Mutating a minibinder against a DNA repair methyltransferase

The target is methylated-DNA--[protein]-cysteine S-methyltransferase from Bdellovibrionales.

Target sequence: MLAMASEDALYYLDFCERKNLESQQANFQKQTKAQIQPGTNKILSKLQQELSAYFEGSLEKFETPLALIGTEFQKQVLKSLQEIPYGQKITYKDQASSMNRPRAVRAVAKANGQNHLAIIIPCHRVVGSQGSLTGYSGGLERKRWLLNLEANQHETHQ

Starting minibinder sequence: MDAEELKRLIRAFRRSGISDYEIYEEILEILERMEKEDPNSEIFKKFKRIVDYELILVYSIKN

Modelled complex:
Amino acid sequence: MLAMASEDALYYLDFCERKNLESQQANFQKQTKAQIQPGTNKILSKLQQELSAYFEGSLEKFETPLALIGTEFQKQVLKSLQEIPYGQKITYKDQASSMNRPRAVRAVAKANGQNHLAIIIPCHRVVGSQGSLTGYSGGLERKRWLLNLEANQHETHQ
Amino acid sequence: MDAEELKRLIRAFRRSGISDYEIYEEILEILERMEKEDPNSEIFKKFKRIVDYELILVYSIKN
């Protein structure tokens, strides 16, 4: 995965592909007007410890400080995702209703796909009607894996 | 090589001072070969998940 943090907060955590890595970095720098450099800090070290514990099934809540970036609507969507407890799922309709935006289901789903704080902001916990895995920016196999990890906590690390 | 051996190898490279980016580059060649042989194999899927979650390419924000 690719991660970017200031000394105070995590700004970016997402899956990376070799072919997309440069564009992910460039897009981040353009959006934030910030420069990045290779290297760790105390926020990135905390993130790595928490991710390790999460994948072992021993962490349910992340405490790594986050910086939310995007439009006001995108930030509202991210905050709604943070309300979804570990091991639980909600629908896109439930999410939109929880935001008092019951008619904005498609816009909410689009904003979920634009989440660049993968796992720690749990957009993988939002599903379609009857539990269908309708979309995930990291791909449906990763979404299914994360949901299974949380549901069983220790069943598989397939 | 199995998934636990891959995890041990990654951690050994880190202890020797090899960056996660350099480890990522080396392991990508292995993943590409495994994908060409069988993209649906359980061993390939396990390796891909290890690369996703063990290798975090870290960048600090410069002010």
């Amino acid at each position: 995965m690719l991660a970017m943090a200031s000394e105070d907060a995590l700004y970016y955590l997402d899956f990376c592909e070799r072919k997309n890595l440069e564009s992910q970095q460039a897009n981040f720098q353009k959006q934030t007007k910030a420069q990045i450099q290779p290297g760790t800090n105390k926020i990135l070290s905390k993130l790595q410890q928490e991710l390790s514990a999460y994948f072992e099934g021993s962490l349910e809540k992340f405490e790594t400080p986050l910086a939310l970036i995007g439009t006001e609507f995108q930030k509202q969507v991210l905050k709604s995702l943070q309300e979804i407890p570990y091991g639980q799922k909600i629908t896109y309709k439930d999410q939109a209703s929880s935001m008092n935006r019951p008619r904005a289901v498609r816009a909410v789903a689009k904003a979920n796909g634009q989440n660049h704080l993968a796992i720690i902001i749990p957009c993988h916990r939002v599903v379609g009607s009857q539990g269908s895995l309708t979309g995930y920016s990291g791909g449906l196999e990763r979404k299914r894996w994360l949901l299974n990890l949380e549901a069983n906590q220790h069943e598989t690390h397939q | 090589m199995d998934a636990e051996e891959l995890k041990r190898l990654i951690r050994a490279f880190r202890r020797s001072g090899i960056s996660d980016y350099e480890i990522y580059e080396e392991i990508l060649e292995i993943l590409e070969r495994m994908e060409k042989e069988d993209p649906n194999s359980e061993i390939f899927k396990k390796f891909k998940r290890i690369v996703d979650y063990e290798l975090i390419l870290v960048y600090s924000i410069k002010n």

Every structure and every effect on binding described here comes from computational prediction, and none has been measured.

The first candidate, K46T/I56K, is predicted to weaken binding greatly. Binder position 46 makes no steady contact with the target as either residue. Binder I56 lies in a strand and packs against target Q48 and L51, and the lysine keeps those neighbors. Placing a charge against a leucine, where a branched hydrophobic side chain used to be, is the likelier cost. The starting design remains the parent, the sequence on which new mutations are made.

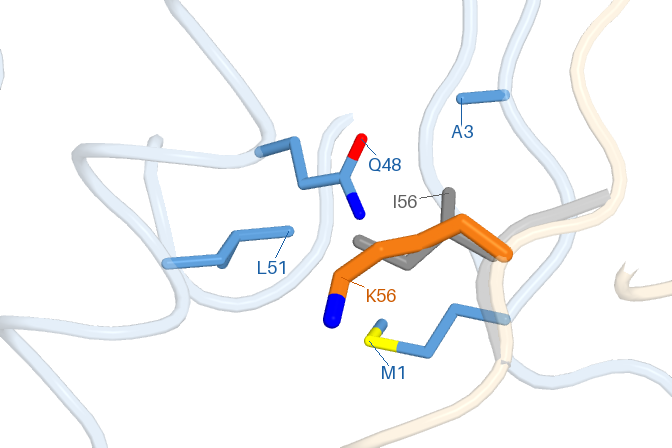
I56K beside target Q48 and L51, with the old side chain in gray, the new one in orange and target residues in blue. Each close-up shows one of several predicted models, with close polar atoms joined by dashes; a bond that most other predictions lack is treated as absent in the text.

With Y24S/I61L, the modelled interaction gets much weaker. Y24, in the binder's second helix, hydrogen bonds to the backbone of target R18, whereas the short serine makes no steady contact. In the strand, leucine keeps the packing of binder I61 against target A5, S6, Y11 and F28 and adds M4, A34 and I36. Touching more residues need not mean fitting better, though the loss at position 24 could also be responsible.

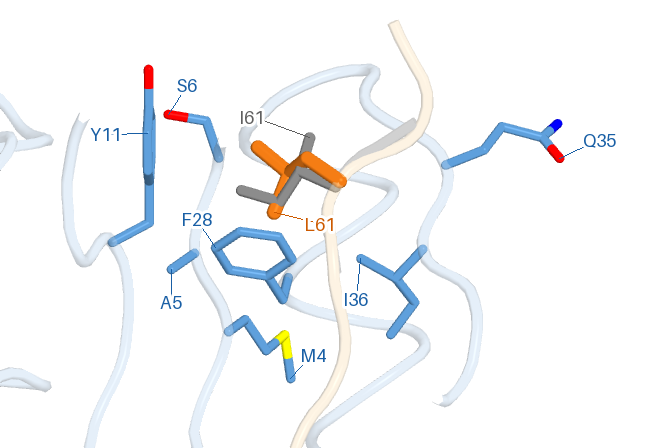
I61L among target M4, A5, S6, Y11, F28 and I36.

D52N/Y59Q is predicted to be very harmful. The candidate has no reliable bound arrangement, so only the parent's contacts can guide us. There, D52 in the binder's third helix forms a salt bridge with target R142, and binder Y59 lays its ring against target L2, Q25, I36, Q37 and P38. The mutations remove both the charge and the ring, and either loss could matter.

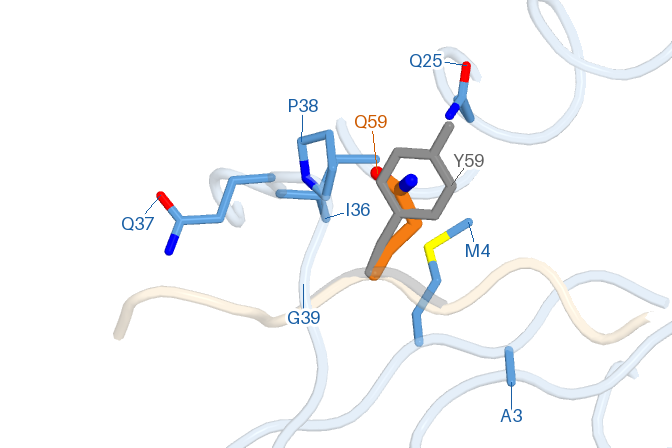
Y59Q with target Q25, I36, Q37 and P38.

The pair Y24R/D52W is predicted to destabilize the complex. Arginine at binder position 24 hydrogen bonds to the backbone of target C16 instead of R18. Tryptophan at 52 packs against target F15, R142 and W145, but gives up the salt bridge and a backbone hydrogen bond to target M1. The added hydrophobic surface apparently cannot repay what the pair removes.

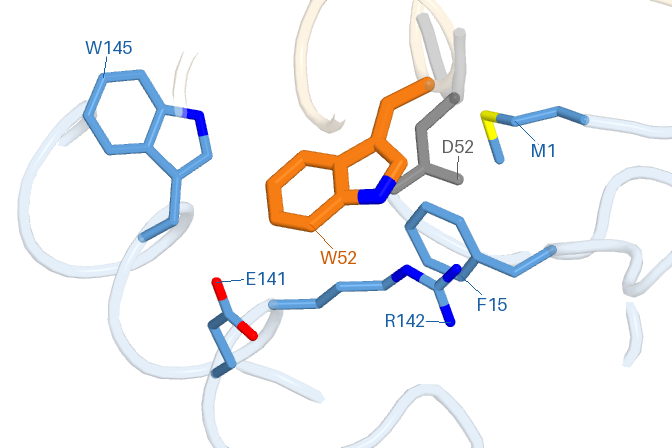
D52W near target F15, R142 and W145.

D52E/Y53W is predicted to be strongly deleterious. Glutamate preserves the salt bridge to target R142 but no longer packs on target F15. Binder Y53 sits against target M1, F15, F55, I119 and W145, and the larger tryptophan trades M1 and I119 for R142 and L146. Both side chains grow, so crowding is a plausible explanation. Keeping the charge is not enough here.

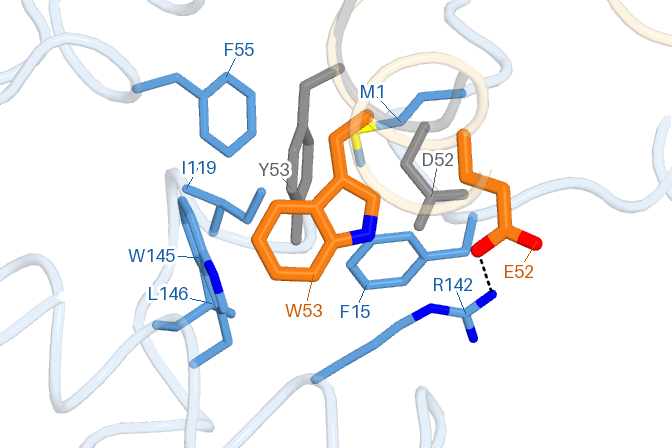
D52E and Y53W with target F15, F55, R142, W145 and L146.

For R49A/D52E, the prediction is a large weakening of binding. Alanine removes the packing of binder R49, in the third helix, against target W145. Glutamate again pairs with target R142 and loses target F15, this time along with the backbone bond to M1. Two poor results now share D52E, which suggests that the shorter aspartate fits better, although each has a second mutation that could contribute.

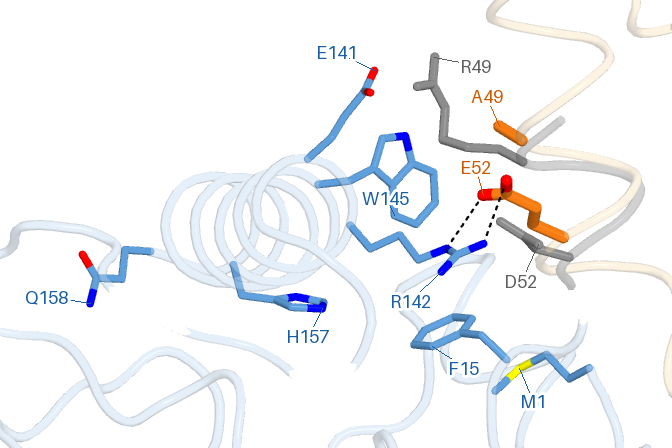
R49A and D52E beside target F15, R142 and W145.

R49Q/E54H is predicted to be neutral. Glutamine still packs against target W145, and binder position 54 has no steady contact before or after. Position 49 therefore seems not to need a positive charge, since an uncharged side chain can cover the tryptophan too. With no gain, the parent stays as it is.

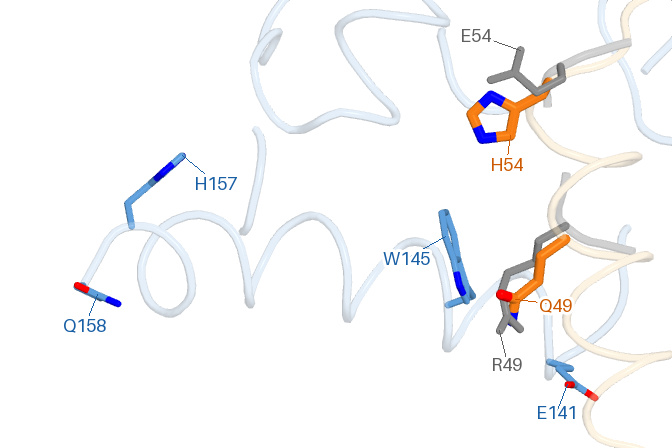
R49Q and E54H with target E141 and W145.

The modelled interaction gets weaker with S19P/R49K. Lysine maintains the packing on target W145, and binder position 19, in a loop, makes no steady contact as serine or proline. Nearby, binder Y21 shifts from target L21 to P38, and binder Y24 loses its hydrogen bond. Proline restricts the backbone and may reposition the second helix, but the direct contacts do not explain the result.

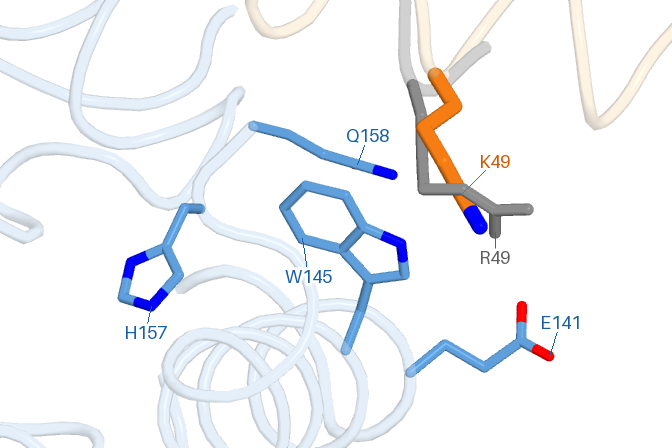
R49K near target E141 and W145.

Y53W/Y59M is predicted to be harmful. Tryptophan at binder position 53 again loses target M1 and reaches L146. Methionine at 59 keeps the strand's backbone hydrogen bonds to target A3 and A5 and picks up M4, but lets go of L2 and Q25. A flexible chain may fill this site less well than a flat ring, though the bulk at 53 is also suspect.

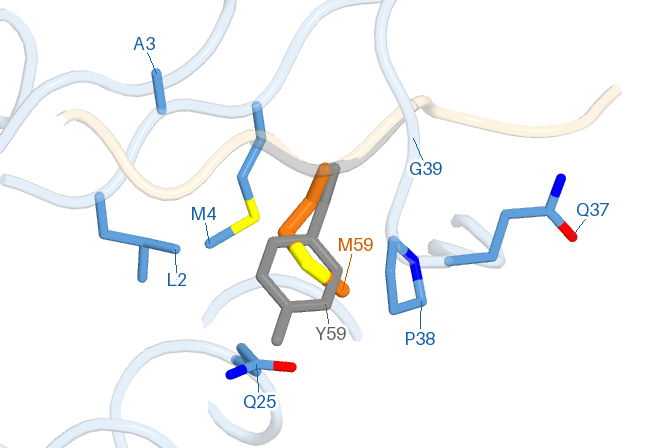
Y59M among target L2, M4, Q25, Q37 and P38.

R49Y/K62D is predicted to be harmless, but brings no gain and is not kept. Tyrosine takes over the packing on target W145. Near the end of the binder's strand, aspartate retains the lysine's backbone bond and packing with target Q35 and adds a hydrogen bond to Q37. The charge reversal is probably tolerated because these partners are uncharged and the backbone bond does not depend on the side chain.

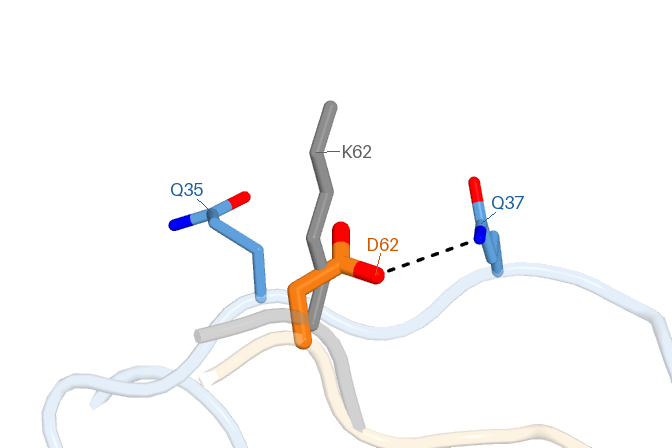
K62D beside target Q35 and Q37.

Y24K/L57F is predicted to weaken binding. Lysine at binder position 24, like serine earlier, finds no steady partner, and its charge may sit poorly near target R18. Phenylalanine at 57 preserves the leucine's backbone bonds to target M1 and A3 and its packing on L2 and L21, while adding C16. The clearer loss is at 24, although the larger ring at 57 could also strain the fit.

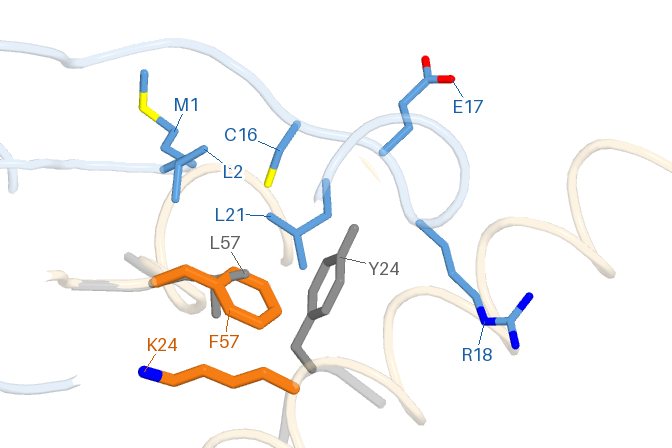
Y24K and L57F with target L2, C16, R18 and L21.

K48Y/I61N is predicted to destabilize the complex severely. No dependable binding position emerges. In the parent, binder K48 lies close to the like charge of target R142, so removing it might seem attractive. However, asparagine puts a polar amide where binder I61 meets target Y11 and F28. Losing that hydrophobic packing is the more likely cause, though the pair does not isolate it.

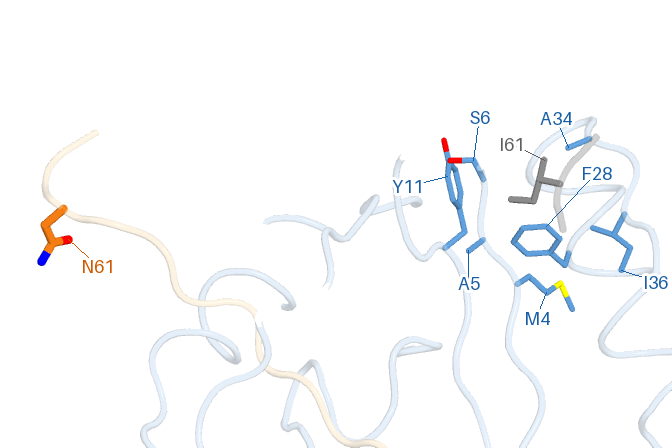
I61N, laid onto the parent's pose, with target A5, Y11, F28 and I36.

Y53M/Y59F is predicted to leave binding about the same, so the parent is unchanged. Methionine at binder position 53 touches only target F55 and W145, suggesting that a ring is unnecessary there. Phenylalanine at 59 keeps all of the tyrosine's packing and loses the hydrogen bond to target Q25. Set beside the glutamine and methionine candidates, this implies that the ring at 59 matters more than its hydroxyl.

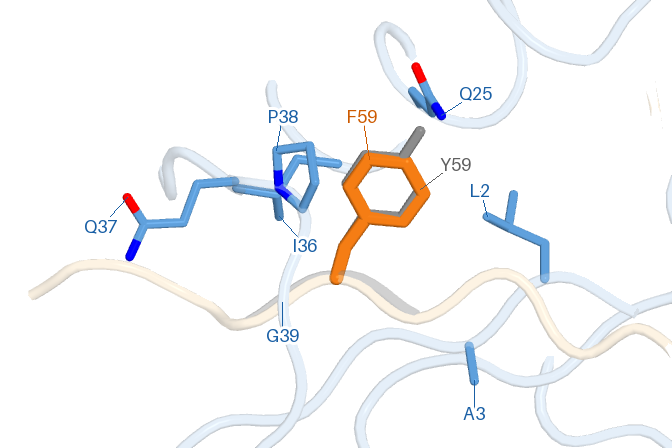
Y59F against target L2, Q25, I36, Q37 and P38.

With D52Q/V58A, the modelled interaction gets far weaker. Glutamine reduces the salt bridge with target R142 to a hydrogen bond and loses the packing on target F15. In the binder's strand, alanine keeps the valine's backbone bond to target G39 and its contact with L44, but no longer reaches T40. A weaker polar pairing and thinner packing could both contribute.

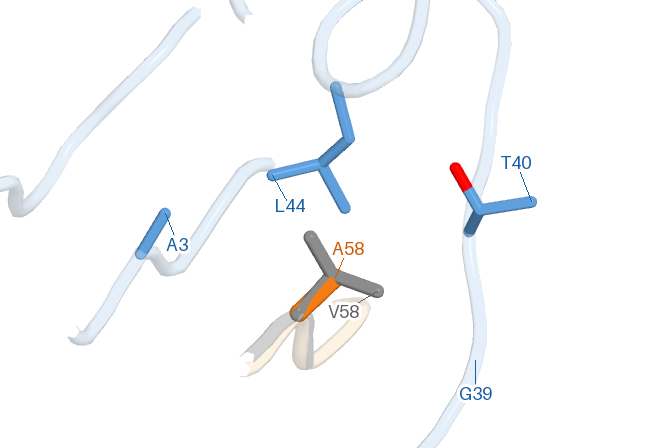
V58A beside target G39, T40 and L44.

V58M/I61H is predicted to be deleterious. Methionine at binder position 58 keeps target L44 but trades T40 for Q48. Histidine at 61 gains target A34 and loses packing on A5 and F28, while neighboring binder S60 loses its backbone bond to target G39. Valine and isoleucine both branch close to the backbone, a shape that favors strands and may help seat this one.

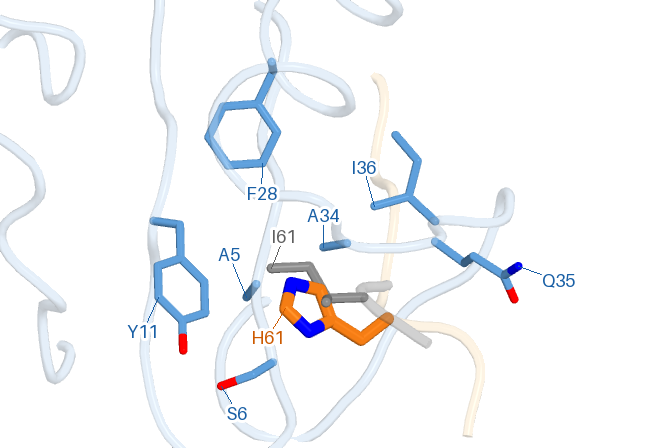
I61H among target A5, S6, Y11, F28 and A34.

R14K/L28G is predicted to be beneficial. Position 14, in the binder's first helix, has no steady target contact either way. In the second helix, L28 packs against target R18, which glycine hardly reaches. Binder Y24 now packs on target C16 and R18, and binder E32 forms a salt bridge with R18. Removing the leucine may let the arginine settle among these partners, but the E32 bridge also appears in weaker candidates, so the explanation is tentative. This candidate becomes the parent.

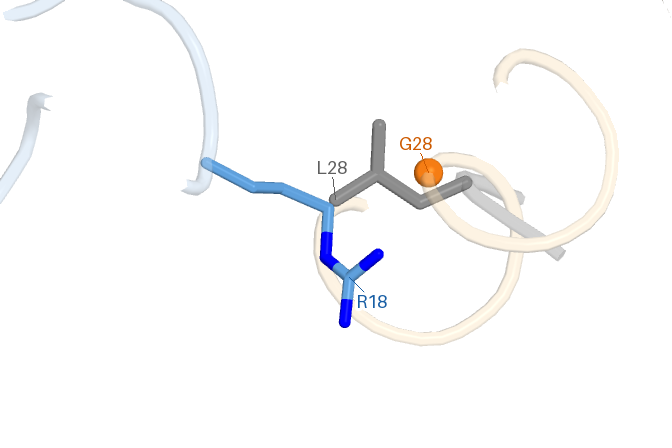
L28G next to target R18.

On the new parent, Y24F/Y53Q is predicted to strengthen binding. Phenylalanine gives up the tyrosine's hydrogen bonds to the backbone of target C16 and R18, but packs against C16, E17 and R18. The ring thus seems to be the useful feature, consistent with the serine, arginine and lysine results. Glutamine at 53 drops target M1 and F15 and keeps F55 and W145, much as methionine did. Binder D52 gains packing on W145 and loses its backbone bond to M1. Neither mutation can be credited alone, and both pass into the parent.

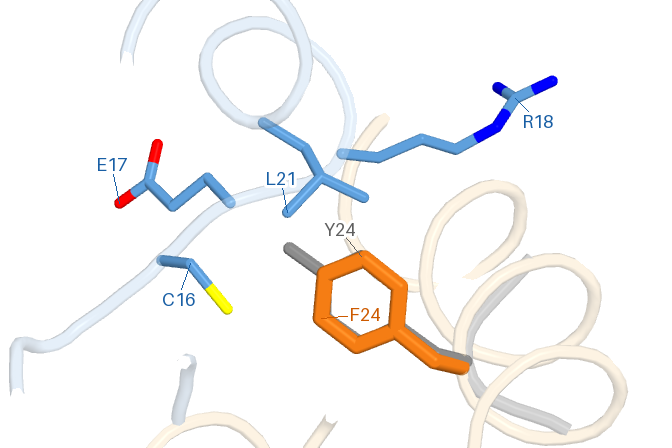
Y24F against target C16, E17 and R18.

L55K/S60A is predicted to be very harmful, and the parent is retained. The candidate cannot be placed on the target with confidence. In the parent, binder L55, in the loop before the strand, bonds to target M1, and binder S60 bonds to target Q37 and G39. These are all backbone hydrogen bonds that the new residues could in principle make, so the contacts leave the result unexplained.

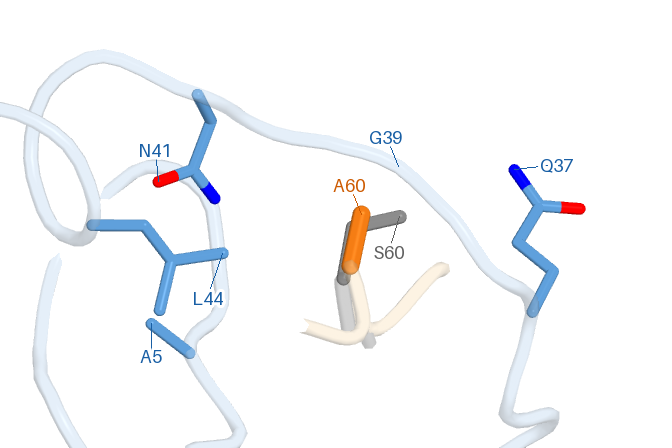
S60A with target Q37, G39, N41 and L44.

The best design overall carries R14K/Y24F/L28G/Y53Q. It has a confidently modelled interface and is predicted to bind far better than the starting design.

Final sequence: MDAEELKRLIRAFKRSGISDYEIFEEIGEILERMEKEDPNSEIFKKFKRIVDQELILVYSIKN

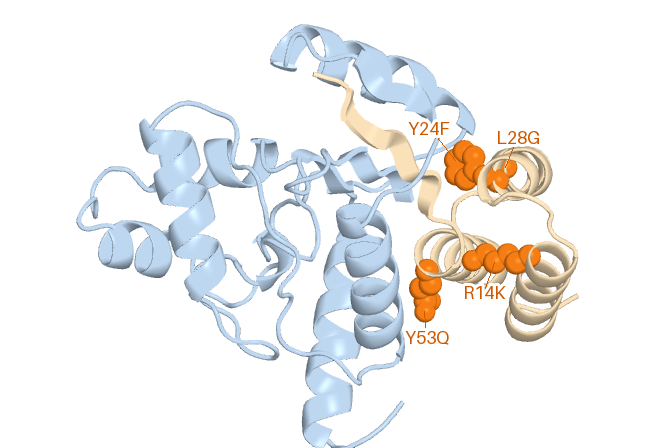
The final complex, with the target in pale blue, the binder in pale orange and the side chains that differ from the start as orange spheres.

The predictions favor a binder whose residues 55 to 62 pair through their backbone with target M1, A3 and A5 and with Q35, Q37 and G39. Along this stretch they favor hydrophobic side chains of the original shapes: isoleucine at 56 and 61, leucine at 57, valine at 58 and an aromatic ring at 59. L55 and S60 are best left alone, while 62 tolerates either charge.

In the binder's third helix, the predictions favor aspartate at 52, facing target R142 and F15. Position 49 can cover target W145 with arginine, glutamine or tyrosine, and glutamine or methionine suffices at 53. In the second helix, they favor a ring at 24 and glycine at 28, with binder E25 and E32 pairing with target R18.

Because the mutations come in pairs, these preferences are inferences. The changes to avoid, on the modelled evidence, are charged or polar residues at binder positions 56 and 61, loss of the ring at 24 or 59, tryptophan at 53, and replacement of D52, even by glutamate.